Scientist: The target is Endonuclease I, with this sequence: MEVSTGANLRSKHIPFEYETVKVPFTQPAKKRTYTPDFILLKNGIIIETKGRFTAKDREKHLWIQKQHPDLDIRFVFTNPNGKLYKGSPTSYAQWCKKHGFQYAKGVIPDEWIREGPREDRMKAVSELPRTKKGQQ

The starting minibinder is: GDDSDEDLYEMLEDMAMDLIDQYRDSGSKQSKEEFIAEAEAEMERHLREQGLSSMAEEARRFFRSYLREKLS

Modelled complex:
């Protein structure tokens, strides 16, 4: 998924960064960081690609959402109709809708790429600590 | 570790958190212990449907502890 997403952005000549920042957050008992897959440079939208979307992933993103309200994290799923577990009444898509996350299937929607910049979103991204890759 | 065991516990975690979300959203006056008992029953039914009844005692013990931790 990450490889095809990056190739799609390159083919469309969309400026992006890959694995360049850390989002710090606190989960009970420890401080942690999350490194987003992609950041769209023009508008500051963060893109997370997911094949599986586990309880650990979901809990992490709920804490990040609470602690970083100005970040805009959106999911690109292989299958957004995937269930939280076999037999669950809840799909990844339903979970995202319930908790206020935007999502898409397979590719980053052109609508997200064309969104205009927002000062709060751009500033929030600019203030994030960098990974070693992002410092180069 | 065995990938099969890891998949079971990951599924149990996924189920527990989905059920907790439903419980928190329901506005139910159901007590925490009543919820845990119902969640355990749902988990055990799920294992039976998947032919995993032999794992039920181990799964119940883990699931109960996990639910209490996340609800505390």
């Amino acid at each position: 998924m990450e490889v095809s997403t990056g190739a799609n952005l390159r083919s469309k000549h969309i400026p992006f960064e890959y694995e360049t920042v850390k989002v710090p957050f606190t989960q009970p008992a420890k401080k942690r960081t999350y490194t987003p897959d992609f950041i769209l440079l023009k508008n500051g939208i963060i893109i997370e690609t997911k094949g599986r979307f586990t309880a650990k992933d979901r809990e992490k993103h709920l804490w990040i959402q609470k602690q970083h309200p100005d970040l805009d994290i959106r999911f690109v799923f292989t299958n957004p109709n995937g269930k939280l577990y076999k037999g669950s009444p809840t799909s990844y898509a339903q979970w995202c809708k319930k908790h206020g996350f935007q999502y898409a299937k397979g590719v980053i929607p052109d609508e997200w790429i064309r969104e205009g910049p927002r000062e709060d979103r751009m500033k929030a991204v600019s203030e994030l600590p960098r990974t070693k890759k992002g410092q180069q | 570790g065995d990938d099969s065991d890891e998949d079971l516990y990951e599924m149990l975690e996924d189920m527990a958190m989905d059920l907790i979300d439903q419980y928190r959203d329901s506005g139910s006056k159901q007590s925490k212990e009543e919820f845990i008992a119902e969640a355990e029953a749902e988990m055990e039914r799920h294992l039976r449907e998947q032919g995993l009844s032999s794992m039920a005692e181990e799964a119940r013990r883990f699931f109960r502890s996990y639910l209490r931790e996340k609800l505390s």

Colleague: All the structures and outcomes we discuss are computed predictions, and none is an experimental measurement.

Scientist: What happens in the first trial, with asparagine in place of the binder's Glu13?

Colleague: The modelled interface deteriorates. Glu13, on helix 1, forms a salt bridge with the target's Lys56. The mutant has no reliable predicted placement, but a shorter, neutral side chain would give up that charge pairing. The starting design remains the parent sequence, on which the next mutation is made.

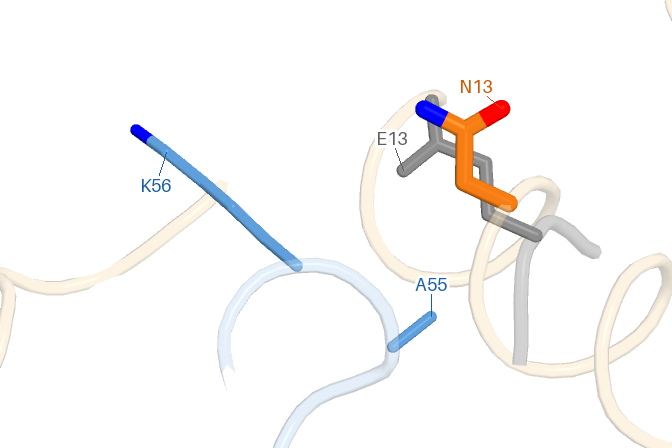
Asparagine in place of Glu13 near target Ala55 and Lys56, with the old side chain gray, the new one orange and the target's residues blue. Here and below, any dashes link polar atoms that lie close in one sampled model; the text counts only contacts that most of the models share.

Scientist: And leucine in place of Glu13?

Colleague: Again the modelled interface deteriorates, with no dependable binding arrangement. Leucine generally suits a helix but cannot pair with the target's Lys56, which suggests that the charge is what matters here.

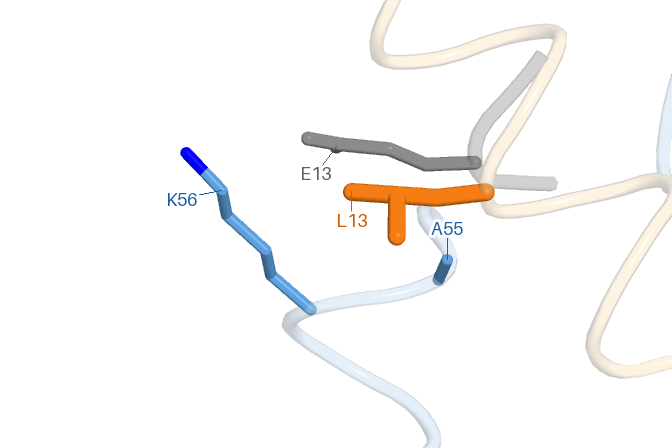
Leucine in place of Glu13, beside target Ala55 and Lys56.

Scientist: What about asparagine in place of Asp18, together with glutamate in place of Gln22?

Colleague: With this pair, the modelled interface deteriorates. In the parent sequence, Asp18 rests against the target's Leu84 and Tyr85 and hydrogen bonds to its Ser88 and Thr90, while Gln22 only grazes target Pro89, Thr90 and Lys98. The mutant's placement is uncertain, and neither mutation can be blamed alone.

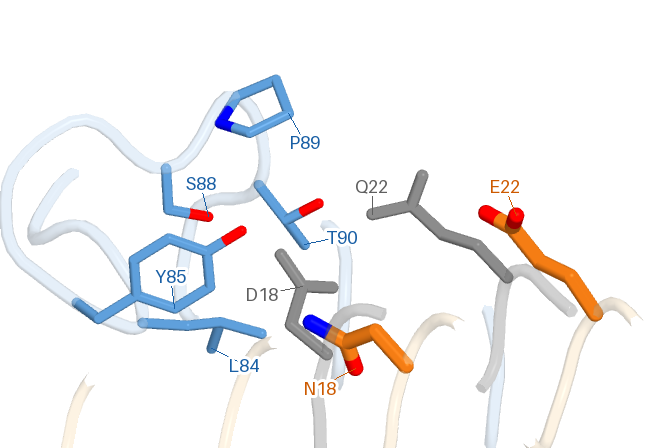
Asparagine in place of Asp18 and glutamate in place of Gln22, with target Leu84, Tyr85, Ser88, Pro89 and Thr90.

Scientist: How does the binder fare with glutamate in place of Asp21 and asparagine in place of His46?

Colleague: The modelled interface improves, and both mutations enter the parent sequence. On helix 1, Asp21 scarcely reaches the target's Trp95, Lys98 and His99. Glu21, one methylene longer, hydrogen bonds to Trp95 and His99 and forms a salt bridge with Lys98. On helix 2, Asn46 keeps histidine's hydrogen bond to the backbone of target Lys86 but loses its packing against target Tyr85. The extra reach is a plausible explanation, though this trial does not separate the two mutations.

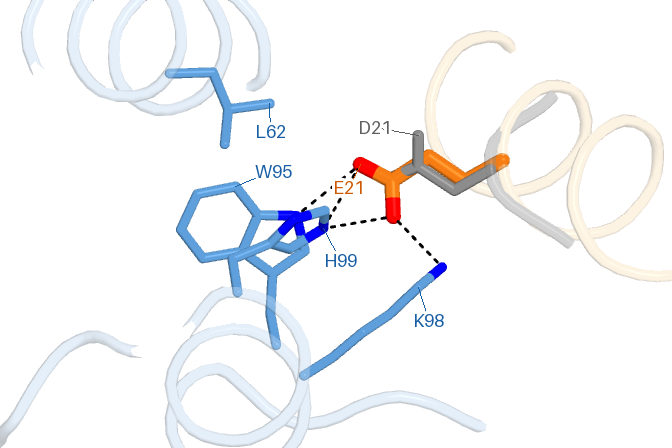
Glutamate in place of Asp21, with target Leu62, Trp95, Lys98 and His99.

Scientist: What does phenylalanine in place of Glu42 do?

Colleague: It leaves the modelled interface about level. Glu42, on helix 2, has no consistent target contact, whereas Phe42 lies against the target's Tyr85. That added contact brings no clear benefit, so the parent sequence keeps glutamate.

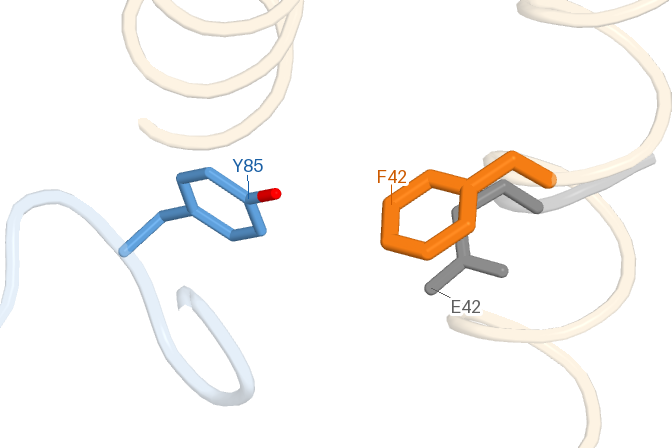
Phenylalanine in place of Glu42, with target Tyr85.

Scientist: Back on helix 1, what comes of tyrosine in place of Met17?

Colleague: The modelled interface deteriorates sharply. Met17 sits against Ala55 and Glu59 on a target helix. Tyrosine's shape or polar hydroxyl may fit poorly there, but there is no trustworthy mutant complex to confirm that.

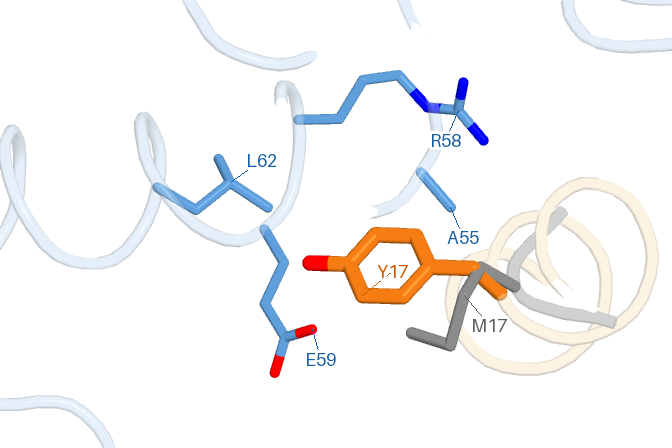
Tyrosine in place of Met17, with target Ala55, Arg58, Glu59 and Leu62.

Scientist: And on helix 3, arginine in place of Tyr66?

Colleague: Here the modelled interface deteriorates. Tyr66 only brushes the target's Glu59. Arginine could in principle pair with that acid, yet the mutant cannot be placed with confidence. So faint a contact does not explain the result.

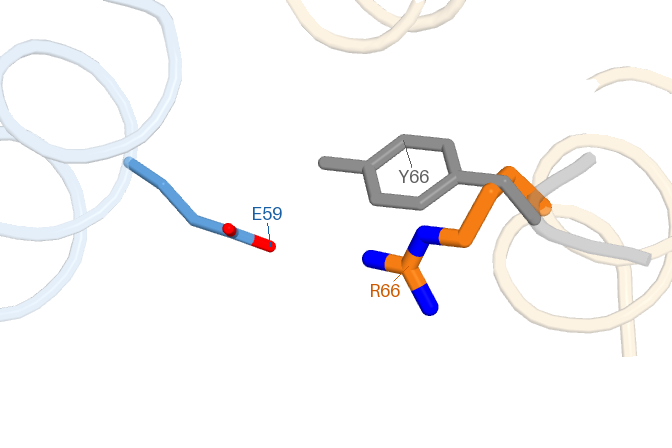
Arginine in place of Tyr66, with target Glu59.

Scientist: What follows from tryptophan in place of Asp14?

Colleague: A large deterioration of the modelled interface. From helix 1, Asp14 forms salt bridges with the target's Arg52 and Arg58, hydrogen bonds to its Ala55 backbone, and touches its Thr54 and Tyr85. No convincing complex emerges with tryptophan, probably because a bulky, neutral ring cannot replace a small acid in that polar network.

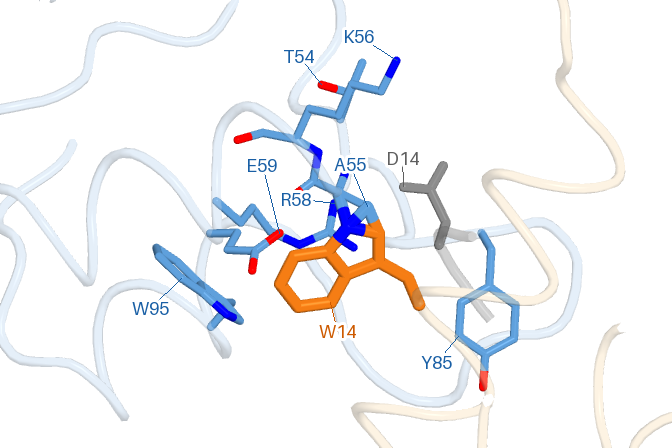
Tryptophan in place of Asp14, with target residues including Thr54, Ala55, Arg58 and Tyr85.

Scientist: Suppose the binder has arginine in place of Glu13 and asparagine in place of Asp18?

Colleague: The modelled interface deteriorates greatly, leaving the binder's position unresolved. Arginine would put a positive charge by the target's Lys56, and asparagine could alter the hydrogen bonds to its Ser88 and Thr90. Either mutation, or both, may be responsible.

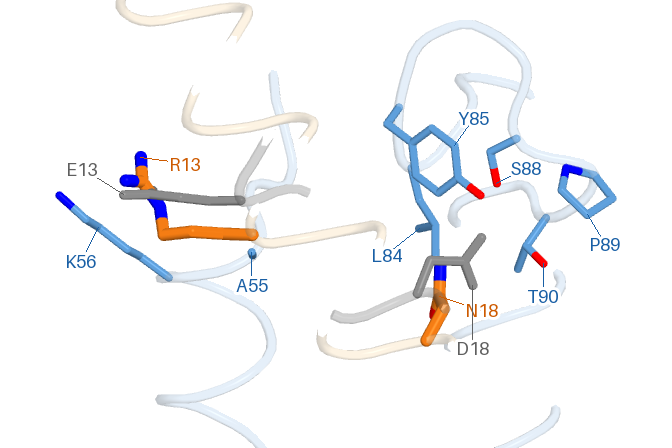
Arginine in place of Glu13 and asparagine in place of Asp18, with target residues including Lys56, Tyr85, Ser88 and Thr90.

Scientist: What about lysine in place of Glu13, on its own?

Colleague: The modelled interface deteriorates severely. There is no reliable structure to inspect, but the attraction to target Lys56 presumably becomes repulsion. That would explain why reversing the charge costs more than removing it does in the earlier trials.

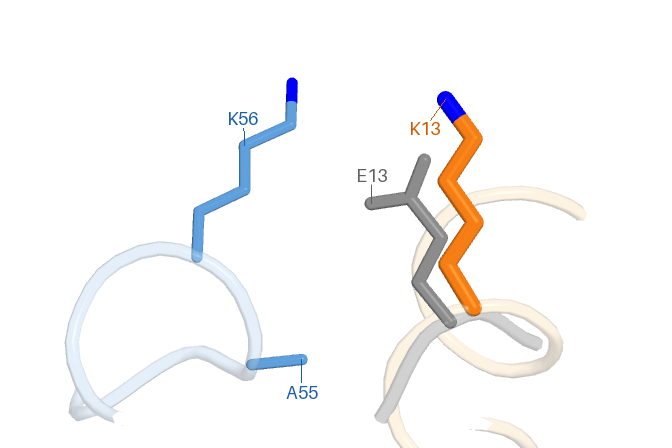
Lysine in place of Glu13, with target Ala55 and Lys56.

Scientist: How does glutamine in place of Glu21 work out alongside alanine in place of Asp25?

Colleague: Together they make the modelled interface deteriorate steeply. Both helix 1 acids form salt bridges with the target's Lys98, and these mutations neutralize both. That is a likely cause, although the mutant's contacts are uncertain and each mutation's share is unknown.

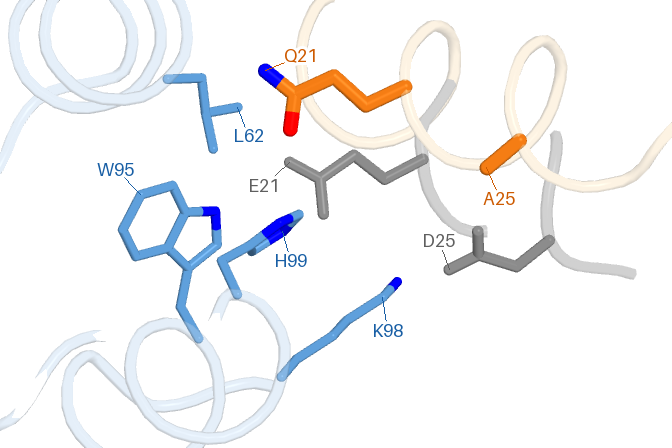
Glutamine in place of Glu21 and alanine in place of Asp25, with target Leu62, Trp95, Lys98 and His99.

Scientist: And valine in place of Leu19?

Colleague: The modelled interface deteriorates. Leu19, on helix 1, just skims the target's Tyr85, and Val19 has no lasting target contact. The binder's neighboring Asp18 also loses its hydrogen bonds to target Ser88 and Thr90. Valine is beta-branched and less suited to helices, so it may disturb the local geometry.

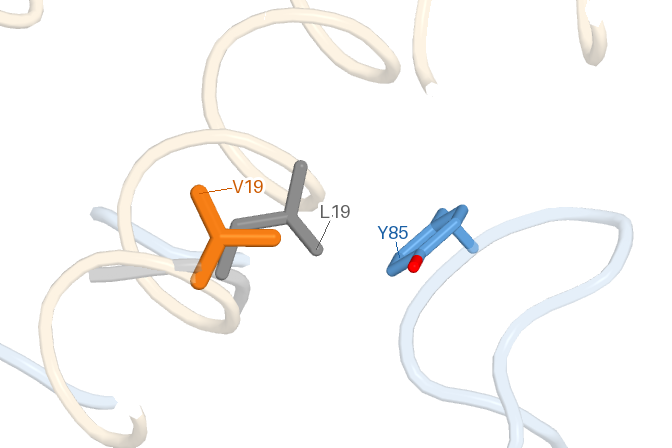
Valine in place of Leu19, with target Tyr85.

Scientist: What is the result with tryptophan in place of Met17?

Colleague: The modelled interface deteriorates by a wide margin, and no credible placement is found. The rigid double ring may be too large for the space methionine occupies against the target's Ala55 and Glu59.

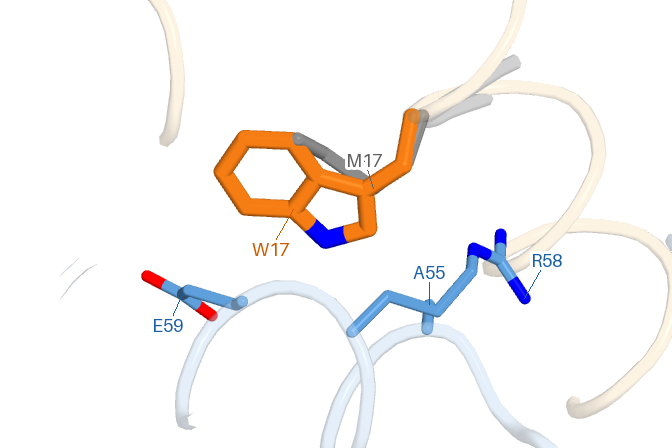
Tryptophan in place of Met17, with target Ala55, Arg58 and Glu59.

Scientist: How about lysine in place of Glu21?

Colleague: That brings a major deterioration of the modelled interface. Glu21 hydrogen bonds to the target's Trp95 and His99 and pairs with its Lys98. The mutant's geometry is in doubt, but a charged lysine cannot accept hydrogen bonds and would likely repel Lys98.

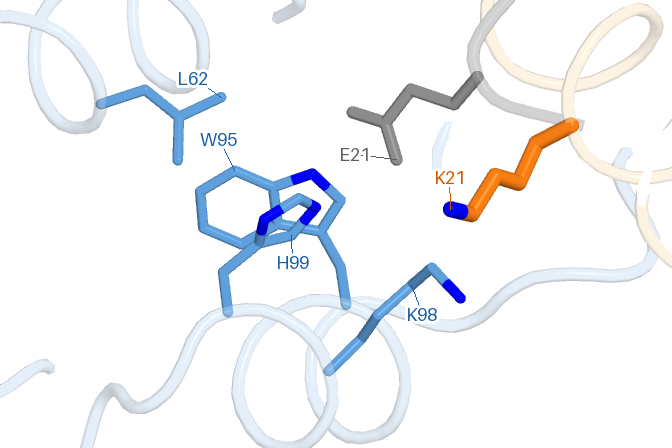
Lysine in place of Glu21, with target Leu62, Trp95, Lys98 and His99.

Scientist: What happens with phenylalanine in place of Met17?

Colleague: The modelled interface improves, and Phe17 joins the parent sequence. It retains methionine's contacts with target Ala55 and Glu59 and extends to Arg58 and Leu62 on the same helix. The binder's Asp14 gains a backbone hydrogen bond to target Arg58, while binder Asp18 loses its hydrogen bonds to target Ser88 and Thr90, so those appear dispensable here. A plain phenyl ring seems to fill a patch that accommodates neither tyrosine's hydroxyl nor tryptophan's bulk.

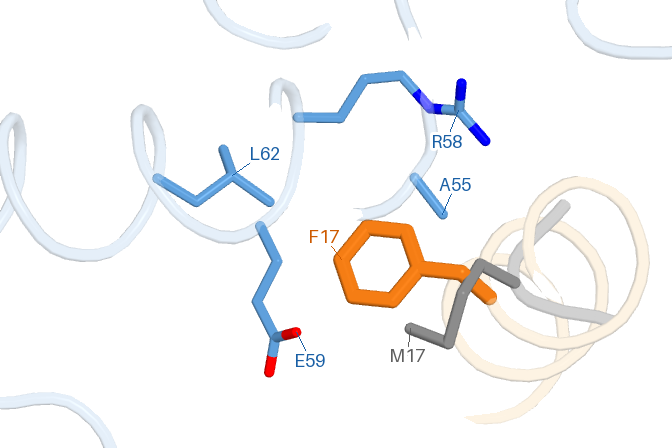
Phenylalanine in place of Met17, with target Ala55, Arg58, Glu59 and Leu62.

Scientist: And isoleucine in place of Glu10?

Colleague: With this mutation the modelled interface improves, so it is carried forward. Glu10, on helix 1, forms a salt bridge with the target's Arg52 and touches its Thr54. Ile10 instead leans against Arg52, and the binder's Asp7 takes over the salt bridge. The gain may come from giving that arginine both a packing partner and a countercharge.

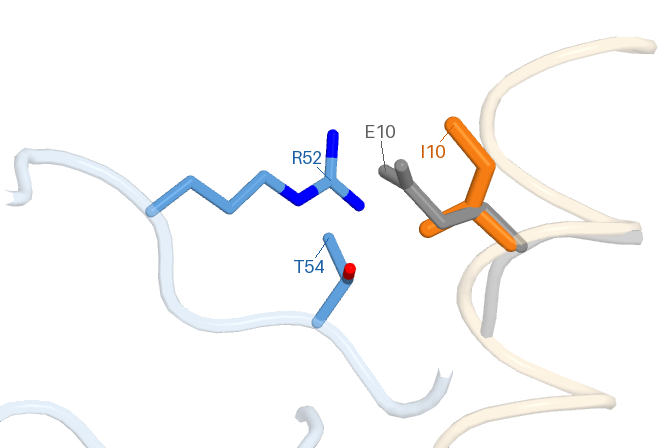
Isoleucine in place of Glu10, with target Arg52 and Thr54.

Scientist: Which design comes out best overall?

Colleague: The one carrying Ile10, Phe17, Glu21 and Asn46. Its modelled interface is greatly improved over the start and is predicted with confidence. Its sequence is: GDDSDEDLYIMLEDMAFDLIEQYRDSGSKQSKEEFIAEAEAEMERNLREQGLSSMAEEARRFFRSYLREKLS

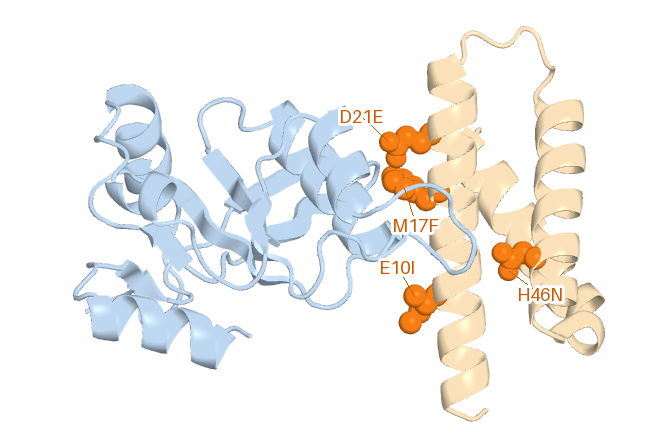
The whole final complex, with the target pale blue, the binder pale orange and the side chains that differ from the start as orange spheres.

Scientist: So what does this target want from a binder?

Colleague: The predictions favor a helix 1 that presents acids to the target's basic residues: Asp7 to Arg52, Glu13 to Lys56, Asp14 to Arg58, and Glu21 and Asp25 to Lys98, with Glu21 also reaching target Trp95 and His99. Among those acids they favor two nonpolar side chains, isoleucine at position 10 and phenylalanine at 17.

In the final model, the binder's Met11, Met15 and Asp18 also lie against target Tyr85, its Asn46 and Gln50 meet target Lys86, and its Lys70 pairs with target Glu59, although no trial tests these individually.

The predictions disfavor lysine at binder position 13 or 21, tryptophan at 14, tyrosine or tryptophan at 17, and neutralizing 21 and 25 together. Smaller setbacks come with asparagine or leucine at 13, valine at 19 and arginine at 66. Overall, they favor keeping the charge pairs while adding nonpolar side chains that closely fit the target's surface.